The target is holo-ACP synthase from Flavobacteriales.

Target sequence: MISVGNDIEEVSRFRRLLEIKPQMLQRIFSQYEWEYSLSKNQAQTLAGIWCAKEAVVKAVFNIKTIDVLDVQIQHHKSGAPYVFDILHFEMFANFEFSISISHTKNYATAICIVQKLF

Starting nanobody (VHH), numbered sequentially along the chain: QVQLVESGGGLVQAGGSLRLSCAVSGRTSDIFFMGWFRQAPGKEREFVAGITADNGYPYVADSAKGRFTISRDNAKNSVYLQMDSLKPEDTALYYCAAQEYGPYISPTNPARYHYWGQGTQVTVSS

Computed backbone of the complex, before any changes:
């Protein structure tokens, strides 16, 4: 079984939220995700991470309804993103998640491919 | 091939400390995430703490937060679990485990771990 999810988002939405409601974003993103974004273009990076979370949620929709808060996105030293710990779901032990994040000045997007291994 | 060898277990009085070590050998470049699990008699194996290989990001279970610290020595290919303020309920067989690099890491799920040590016994007396 293979399933796909994607998402696209305006970077300006995150720029505005960083200015007026940064505490709301800190509740959505893990401490690791937040700290990672501080060393980067923060609005662009958070928009990308959000798209990746949404892409994961959409990719597993037919398997299990989960929330973006259940998904953490981290980055290897290479810069490659990966899914880190989908909260409370032992059922995903035999699944593989692959994600990719891209952005321009104005938009971020992400794709997730989920595959059952056995 | 990766091998994991735990050491540092033993008997300790409540309130005491122990430091567990996990030596990693073989194809260590394949390893991305190292975890400690424990299993008490009659209970399921549970996650205690873990750490990423590349940037040393720690992840500690709620039951161990504030008492246990995980660290890594890259030069020695070793991971350490410092256990302070030990309680009788910490009594268990402690396992070192490892996950390979990949697009999905699940630190708390034992089924995602590719390699396991033999375990080291920790016994905390009241």

All structures and binding effects described here are computed predictions, not measurements.

## Mutant 1: I105N

If I105N is made in the binder's CDR3, binding to the target is likely to be far poorer. Ile105 rests against target Tyr82 and Phe84, while its backbone hydrogen-bonds to those of target Val83 and Asp85. The mutant cannot be placed reliably on the target. Asparagine retains the same backbone groups, so the probable problem is a polar side chain where aromatic rings favor a hydrophobic one. The starting design remains the incumbent.

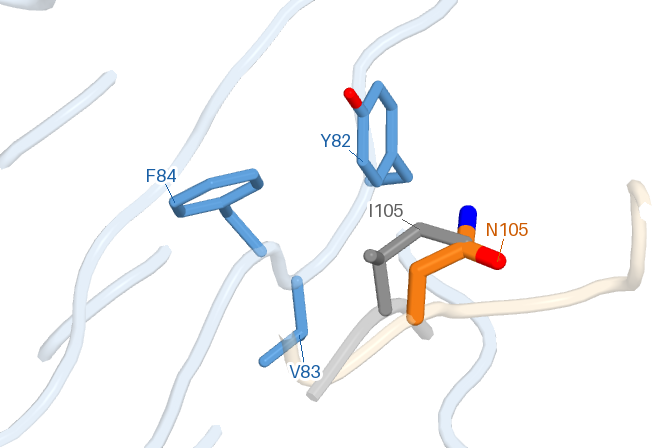
I105N, with the old side chain in gray, the new in orange, and target Tyr82, Val83 and Phe84 in blue. Each close-up shows one of several predicted models, with close polar atoms joined by dashes; the text follows the consensus of the predictions, so the two can differ.

## Mutant 2: R112N

Versus the incumbent, the CDR3 mutant R112N is predicted to bind far worse. Arg112 forms a salt bridge with target Glu96 and a hydrogen bond to the backbone of target Phe95. Asparagine has neither the charge nor the reach of arginine, which may be why no convincing complex emerges.

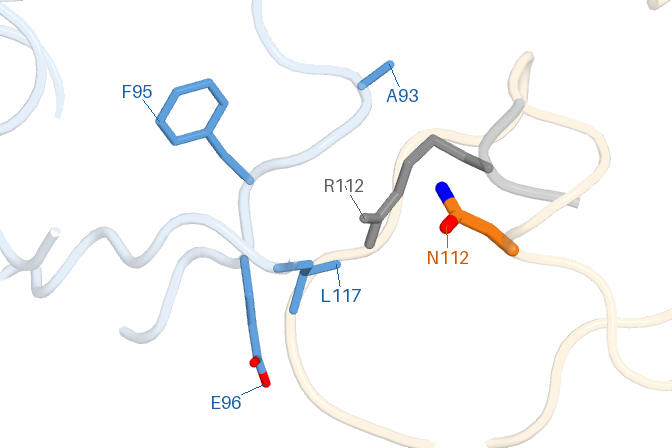
R112N beside target Ala93, Phe95 and Glu96.

## Mutant 3: N55Y

With N55Y in CDR2, the modelled complex seems about as tightly bound as before. Asn55 only grazes Tyr32, on a target helix, whereas the new tyrosine packs against it. An added contact need not bring a net gain, and the incumbent keeps Asn55.

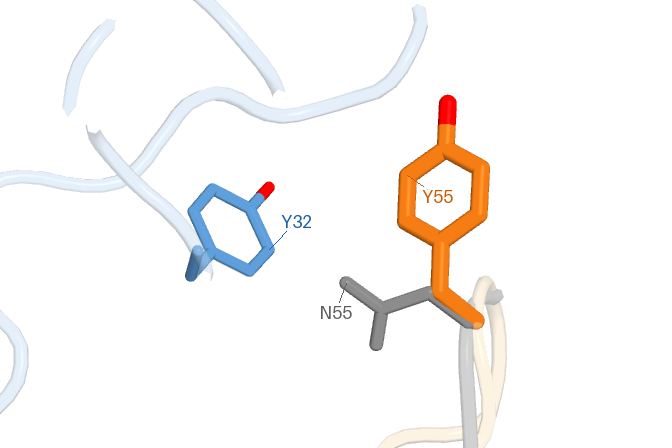
N55Y near target Tyr32, with the old binder superimposed on the new pose.

## Mutant 4: F33Y

After F33Y in CDR1, predicted binding improves greatly. Both rings pack against target Phe84, and the added hydroxyl shows no hydrogen bond of its own to the target.

The differences appear in CDR3. Binder Ser106 gains a backbone-to-backbone hydrogen bond with target Phe84, while the backbone bonds from binder Gly102 to target His76 and from binder Ile105 to target Asp85 disappear. The hydroxyl may change how this loop settles along the target strand, though the contacts do not fully explain so large a gain. F33Y becomes the incumbent.

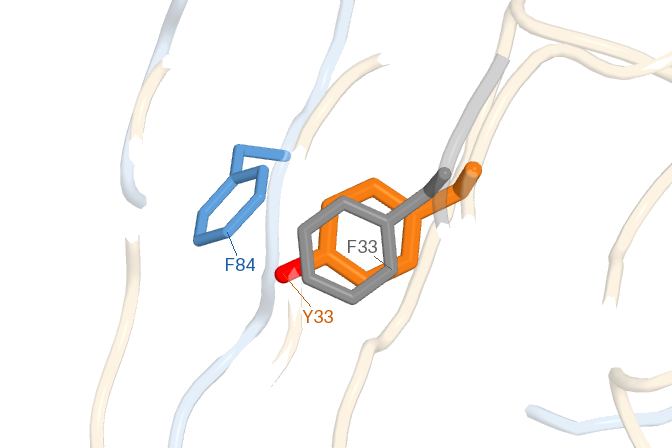
F33Y beside target Phe84.

## Mutant 5: Y59V

If Y59V is made in CDR2, binding is expected to be poorer. Valine still touches target Phe84, as Tyr59 does, and binder Tyr57 now joins in. However, binder Ser106 loses its backbone bond with Phe84, and binder Gly102 regains its bond to target His76. A small branched side chain may support the arrangement around Phe84 less well than a broad ring. Tyr59 stays.

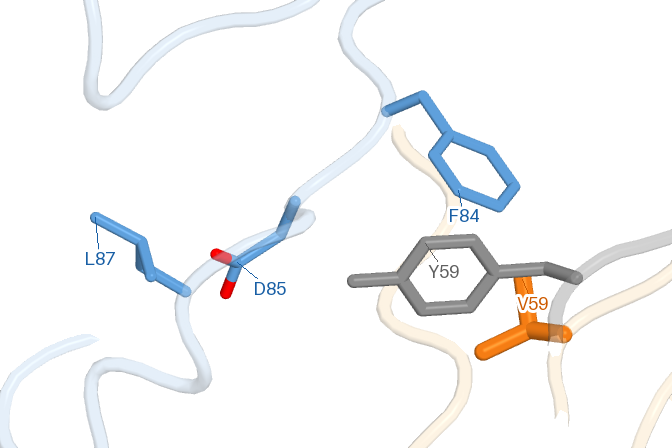
Y59V with target Phe84, Asp85 and Leu87.

## Mutant 6: Y57R

Versus the incumbent, the CDR2 mutant Y57R is computed to bind much worse. Arginine preserves the packing against target Tyr32, but other contacts shift. Binder Asn55 loses a hydrogen bond to Tyr32, and target Phe84 loses both its packing with binder Tyr59 and its backbone bond with binder Ser106.

New contacts from binder Gly102 to target His76 and from binder Asn109 to target Ala93 evidently do not compensate. A long, charged side chain here may unsettle the wider interface, and the mutation is dropped.

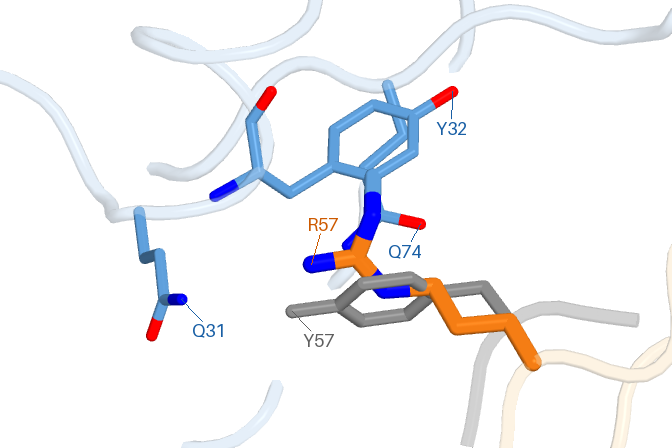
Y57R with target Gln31, Tyr32 and Gln74.

## Mutant 7: Y104L

With Y104L in CDR3, the predicted complex seems far more loosely bound. Tyr104 lies against target Val83, Asp85, Phe92 and Phe97, a largely hydrophobic patch. The leucine mutant has no dependable binding geometry. Hydrophobicity alone appears insufficient, perhaps because a long, flat ring is needed to span these residues. Tyr104 is retained.

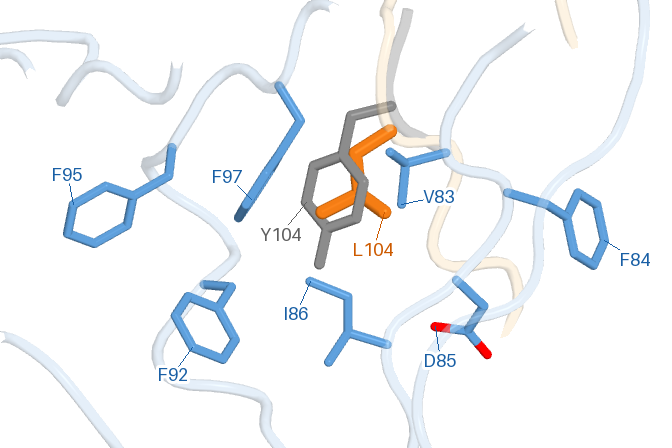
Y104L among target Val83, Asp85, Phe92, Phe97 and their neighbors.

## Mutant 8: P107Y

After P107Y in CDR3, computed binding deteriorates sharply. Tyrosine contacts target Phe84 and Asp85 just as proline does, and binder Tyr59 even gains hydrogen bonds to target Gln72 and Gln74. Yet the adjacent binder Ser106 loses its backbone bond with Phe84. Proline restricts backbone rotation, so it plausibly holds this stretch in a shape that suits the target strand. The incumbent is unchanged.

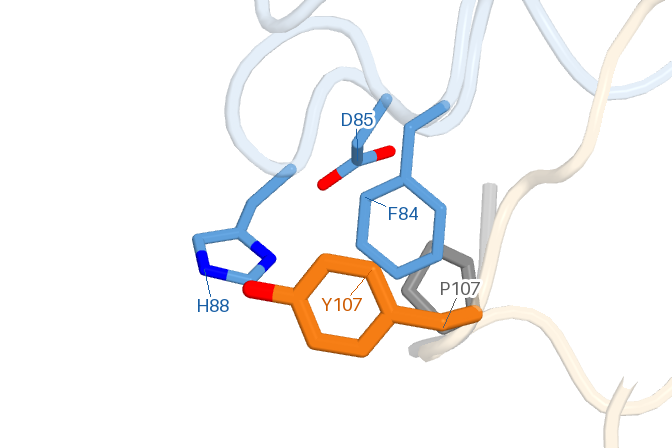
P107Y with target Phe84, Asp85 and His88.

## Mutant 9: Y57Q

If Y57Q is made in CDR2, binding is predicted to be comparable. Glutamine takes over the packing against target Tyr32, and binder Asn55 loses its hydrogen bond to that residue. An aromatic ring therefore seems dispensable here. Y57R loses the same bond, which suggests that its penalty comes from something else, possibly the disturbance around target Phe84. Glutamine is not carried forward.

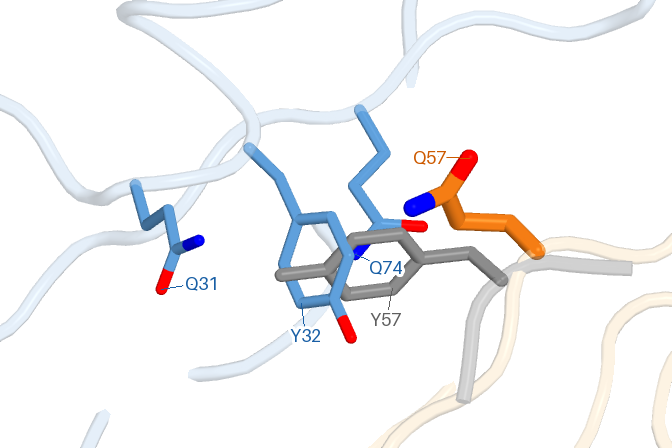
Y57Q beside target Gln31, Tyr32 and Gln74.

## Mutant 10: Y104I

Versus the incumbent, Y104I is expected to bind far worse. The tyrosine's contacts with target Val83, Asp85, Phe92 and Phe97 give way to a complex too uncertain to interpret. Isoleucine branches closer to the backbone than leucine, but neither aliphatic shape appears able to replace the ring. Tyr104 stays.

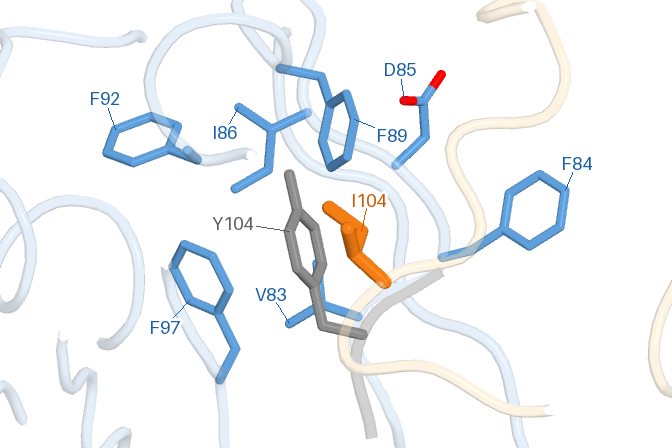
Y104I with target residues including Val83, Ile86, Phe92 and Phe97.

## Mutant 11: R112I

With R112I, the modelled complex seems much more loosely bound. In the incumbent, Arg112 packs against target Ala93, hydrogen-bonds to the backbones of target Ala93 and Phe95, and pairs with target Glu96. Isoleucine could offer packing but none of those polar interactions, and the mutant finds no well-defined placement. Together with R112N, this suggests a need for a long, positively charged hydrogen-bond donor. Arg112 is kept.

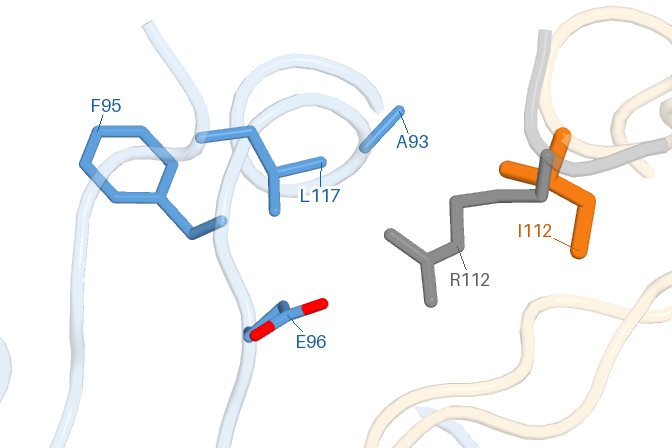
R112I near target Ala93, Phe95 and Glu96.

## Mutant 12: I105W

After I105W, predicted binding deteriorates severely. Ile105 fits against target Tyr82 and Phe84 while its backbone pairs with target Val83. No trustworthy arrangement is obtained with tryptophan, whose bulk may keep the two backbones apart. Since asparagine also fares badly, the position seems to select for both size and hydrophobicity. Ile105 remains.

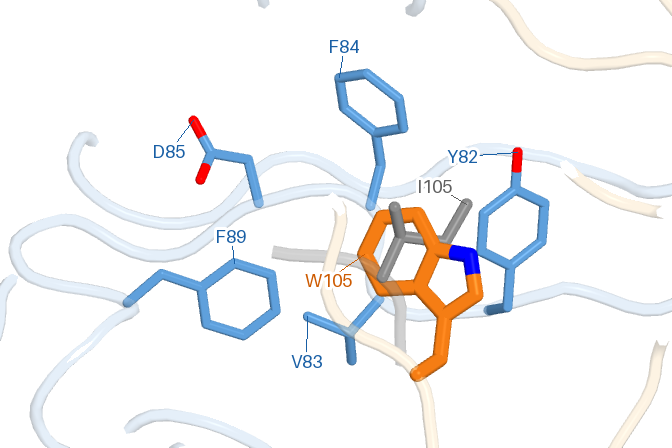
I105W with target Tyr82, Val83, Phe84 and Asp85.

## Mutant 13: T52Y

If T52Y is made in CDR2, binding is expected to be far poorer. Thr52 makes only glancing contact with target Gln74 and Tyr82, and the mutant's position on the target is unresolved, so the contacts do not explain the loss. One possibility is that there is no room for a ring. The incumbent keeps Thr52.

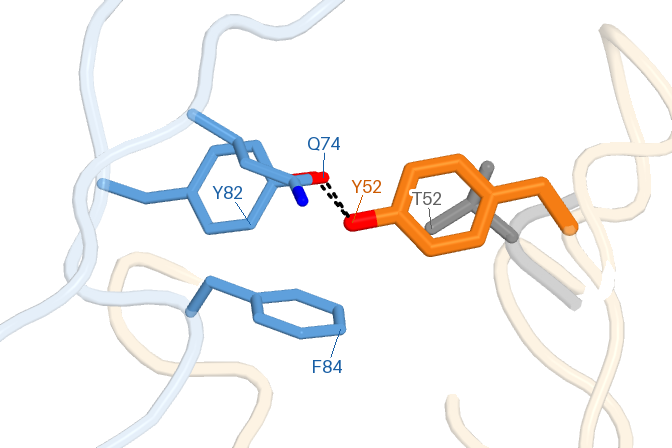
T52Y near target Gln74, Tyr82 and Phe84.

## Mutant 14: Y57W

Versus the incumbent, Y57W is predicted to bind better. Where tyrosine packs against target Tyr32 alone, tryptophan also covers Gln31 and Glu35 on the same helix. Elsewhere in CDR2, the backbone of binder Asp54 gains a hydrogen bond to target Lys77.

The broad, neutral indole probably helps by covering helix surface that tyrosine, glutamine and arginine leave unused. The incumbent is now F33Y/Y57W.

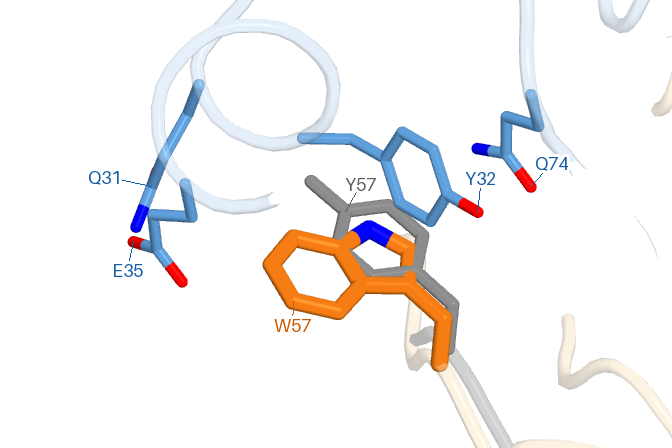
Y57W with target Gln31, Tyr32, Glu35 and Gln74.

## Mutant 15: Y104R

With Y104R, the computed complex seems far more loosely bound. In this incumbent, Tyr104 touches target Ile86 as well as Val83, Asp85, Phe92 and Phe97. Arginine is long and might in principle pair with Asp85, but no credible bound structure results. Placing a charge among so many hydrophobic side chains is probably costly, and the mutation is discarded.

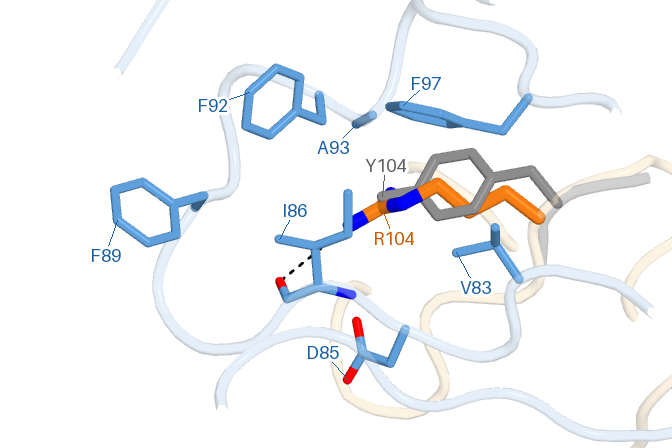
Y104R among target residues including Val83, Asp85, Ile86, Phe92 and Phe97.

## Mutant 16: Y104L

After Y104L, this time on the F33Y/Y57W background, predicted binding again deteriorates greatly. Without the tyrosine that spans the patch around target Phe92 and Phe97, the binder cannot be positioned with any certainty. The wider helix contact from binder Trp57 apparently cannot offset that loss, so the incumbent stands.

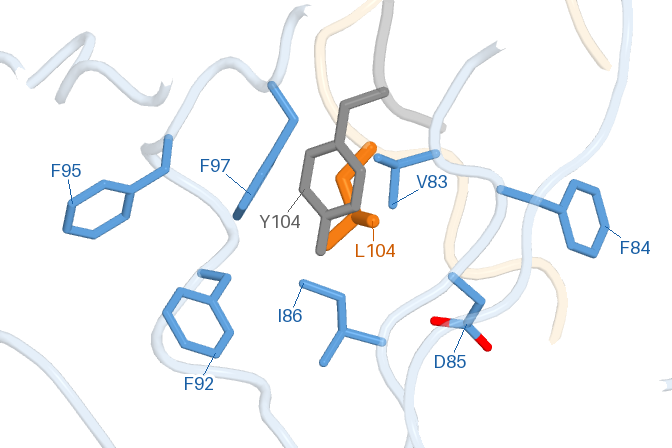
Y104L beside target Val83, Ile86, Phe92, Phe97 and nearby residues.

## Mutant 17: P103G

If P103G is made in CDR3, binding is predicted to be better. Pro103 packs against target Glu96, Phe97 and Ser98 and shares a backbone hydrogen bond with target Val83. Glycine gives up the packing, keeps the Val83 bond, and adds a hydrogen bond from its own backbone to Glu96.

Unlike proline, glycine has a backbone NH and wide conformational freedom, either of which could allow the new bond. The mutation is carried forward.

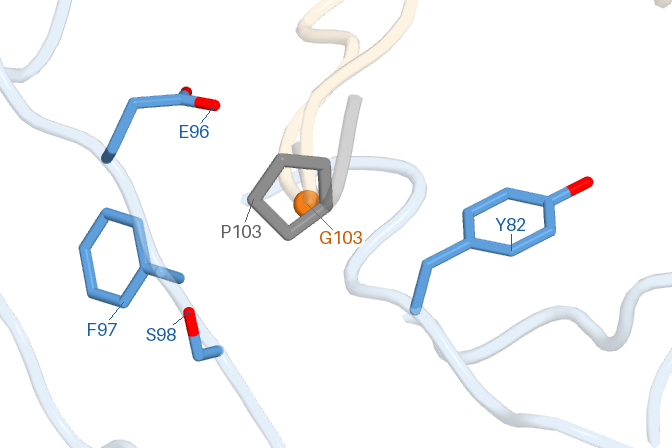
P103G with target Tyr82, Glu96, Phe97 and Ser98.

## The highest-ranked design

F33Y/Y57W/P103G ranks first in the series and is predicted to bind far better than the starting design, with a confidently modelled interface.

Final sequence: QVQLVESGGGLVQAGGSLRLSCAVSGRTSDIFYMGWFRQAPGKEREFVAGITADNGWPYVADSAKGRFTISRDNAKNSVYLQMDSLKPEDTALYYCAAQEYGGYISPTNPARYHYWGQGTQVTVSS

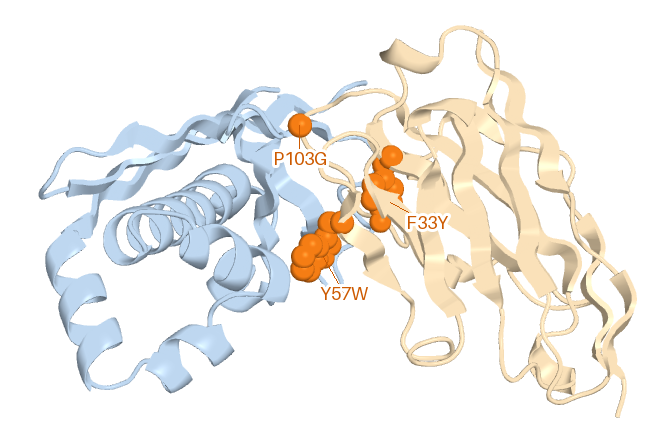
The whole complex, with the target in pale blue, the binder in pale orange and the F33Y/Y57W/P103G side chains as orange spheres.

## What this target wants from a binder

The predictions favor a CDR3 that pairs its backbone with the target strand at Val83 and Phe84, through binder Gly103, Ile105 and Ser106. Within that loop they prefer glycine to proline at 103, tyrosine at 104 for the hydrophobic patch around target Phe92 and Phe97, a medium-sized hydrophobic residue at 105, and proline at 107. At 112 they favor arginine, which reaches both target Glu96 and the nearby backbone.

Around this core, the models favor aromatic support. Binder Tyr33 and Tyr59 pack against target Phe84, and binder Trp57 covers the target helix at Gln31, Tyr32 and Glu35. Binder Phe32, Asp54 and Tyr101 also contact target His76, although no mutant tests them.

The changes to avoid, according to the predictions, are aliphatic residues or arginine at binder position 104, a small polar or very bulky residue at 105, loss of arginine at 112, tyrosine at 52 or 107, valine at 59 and arginine at 57. Tyrosine at 55 and glutamine at 57 are tolerated, but neither is expected to strengthen binding.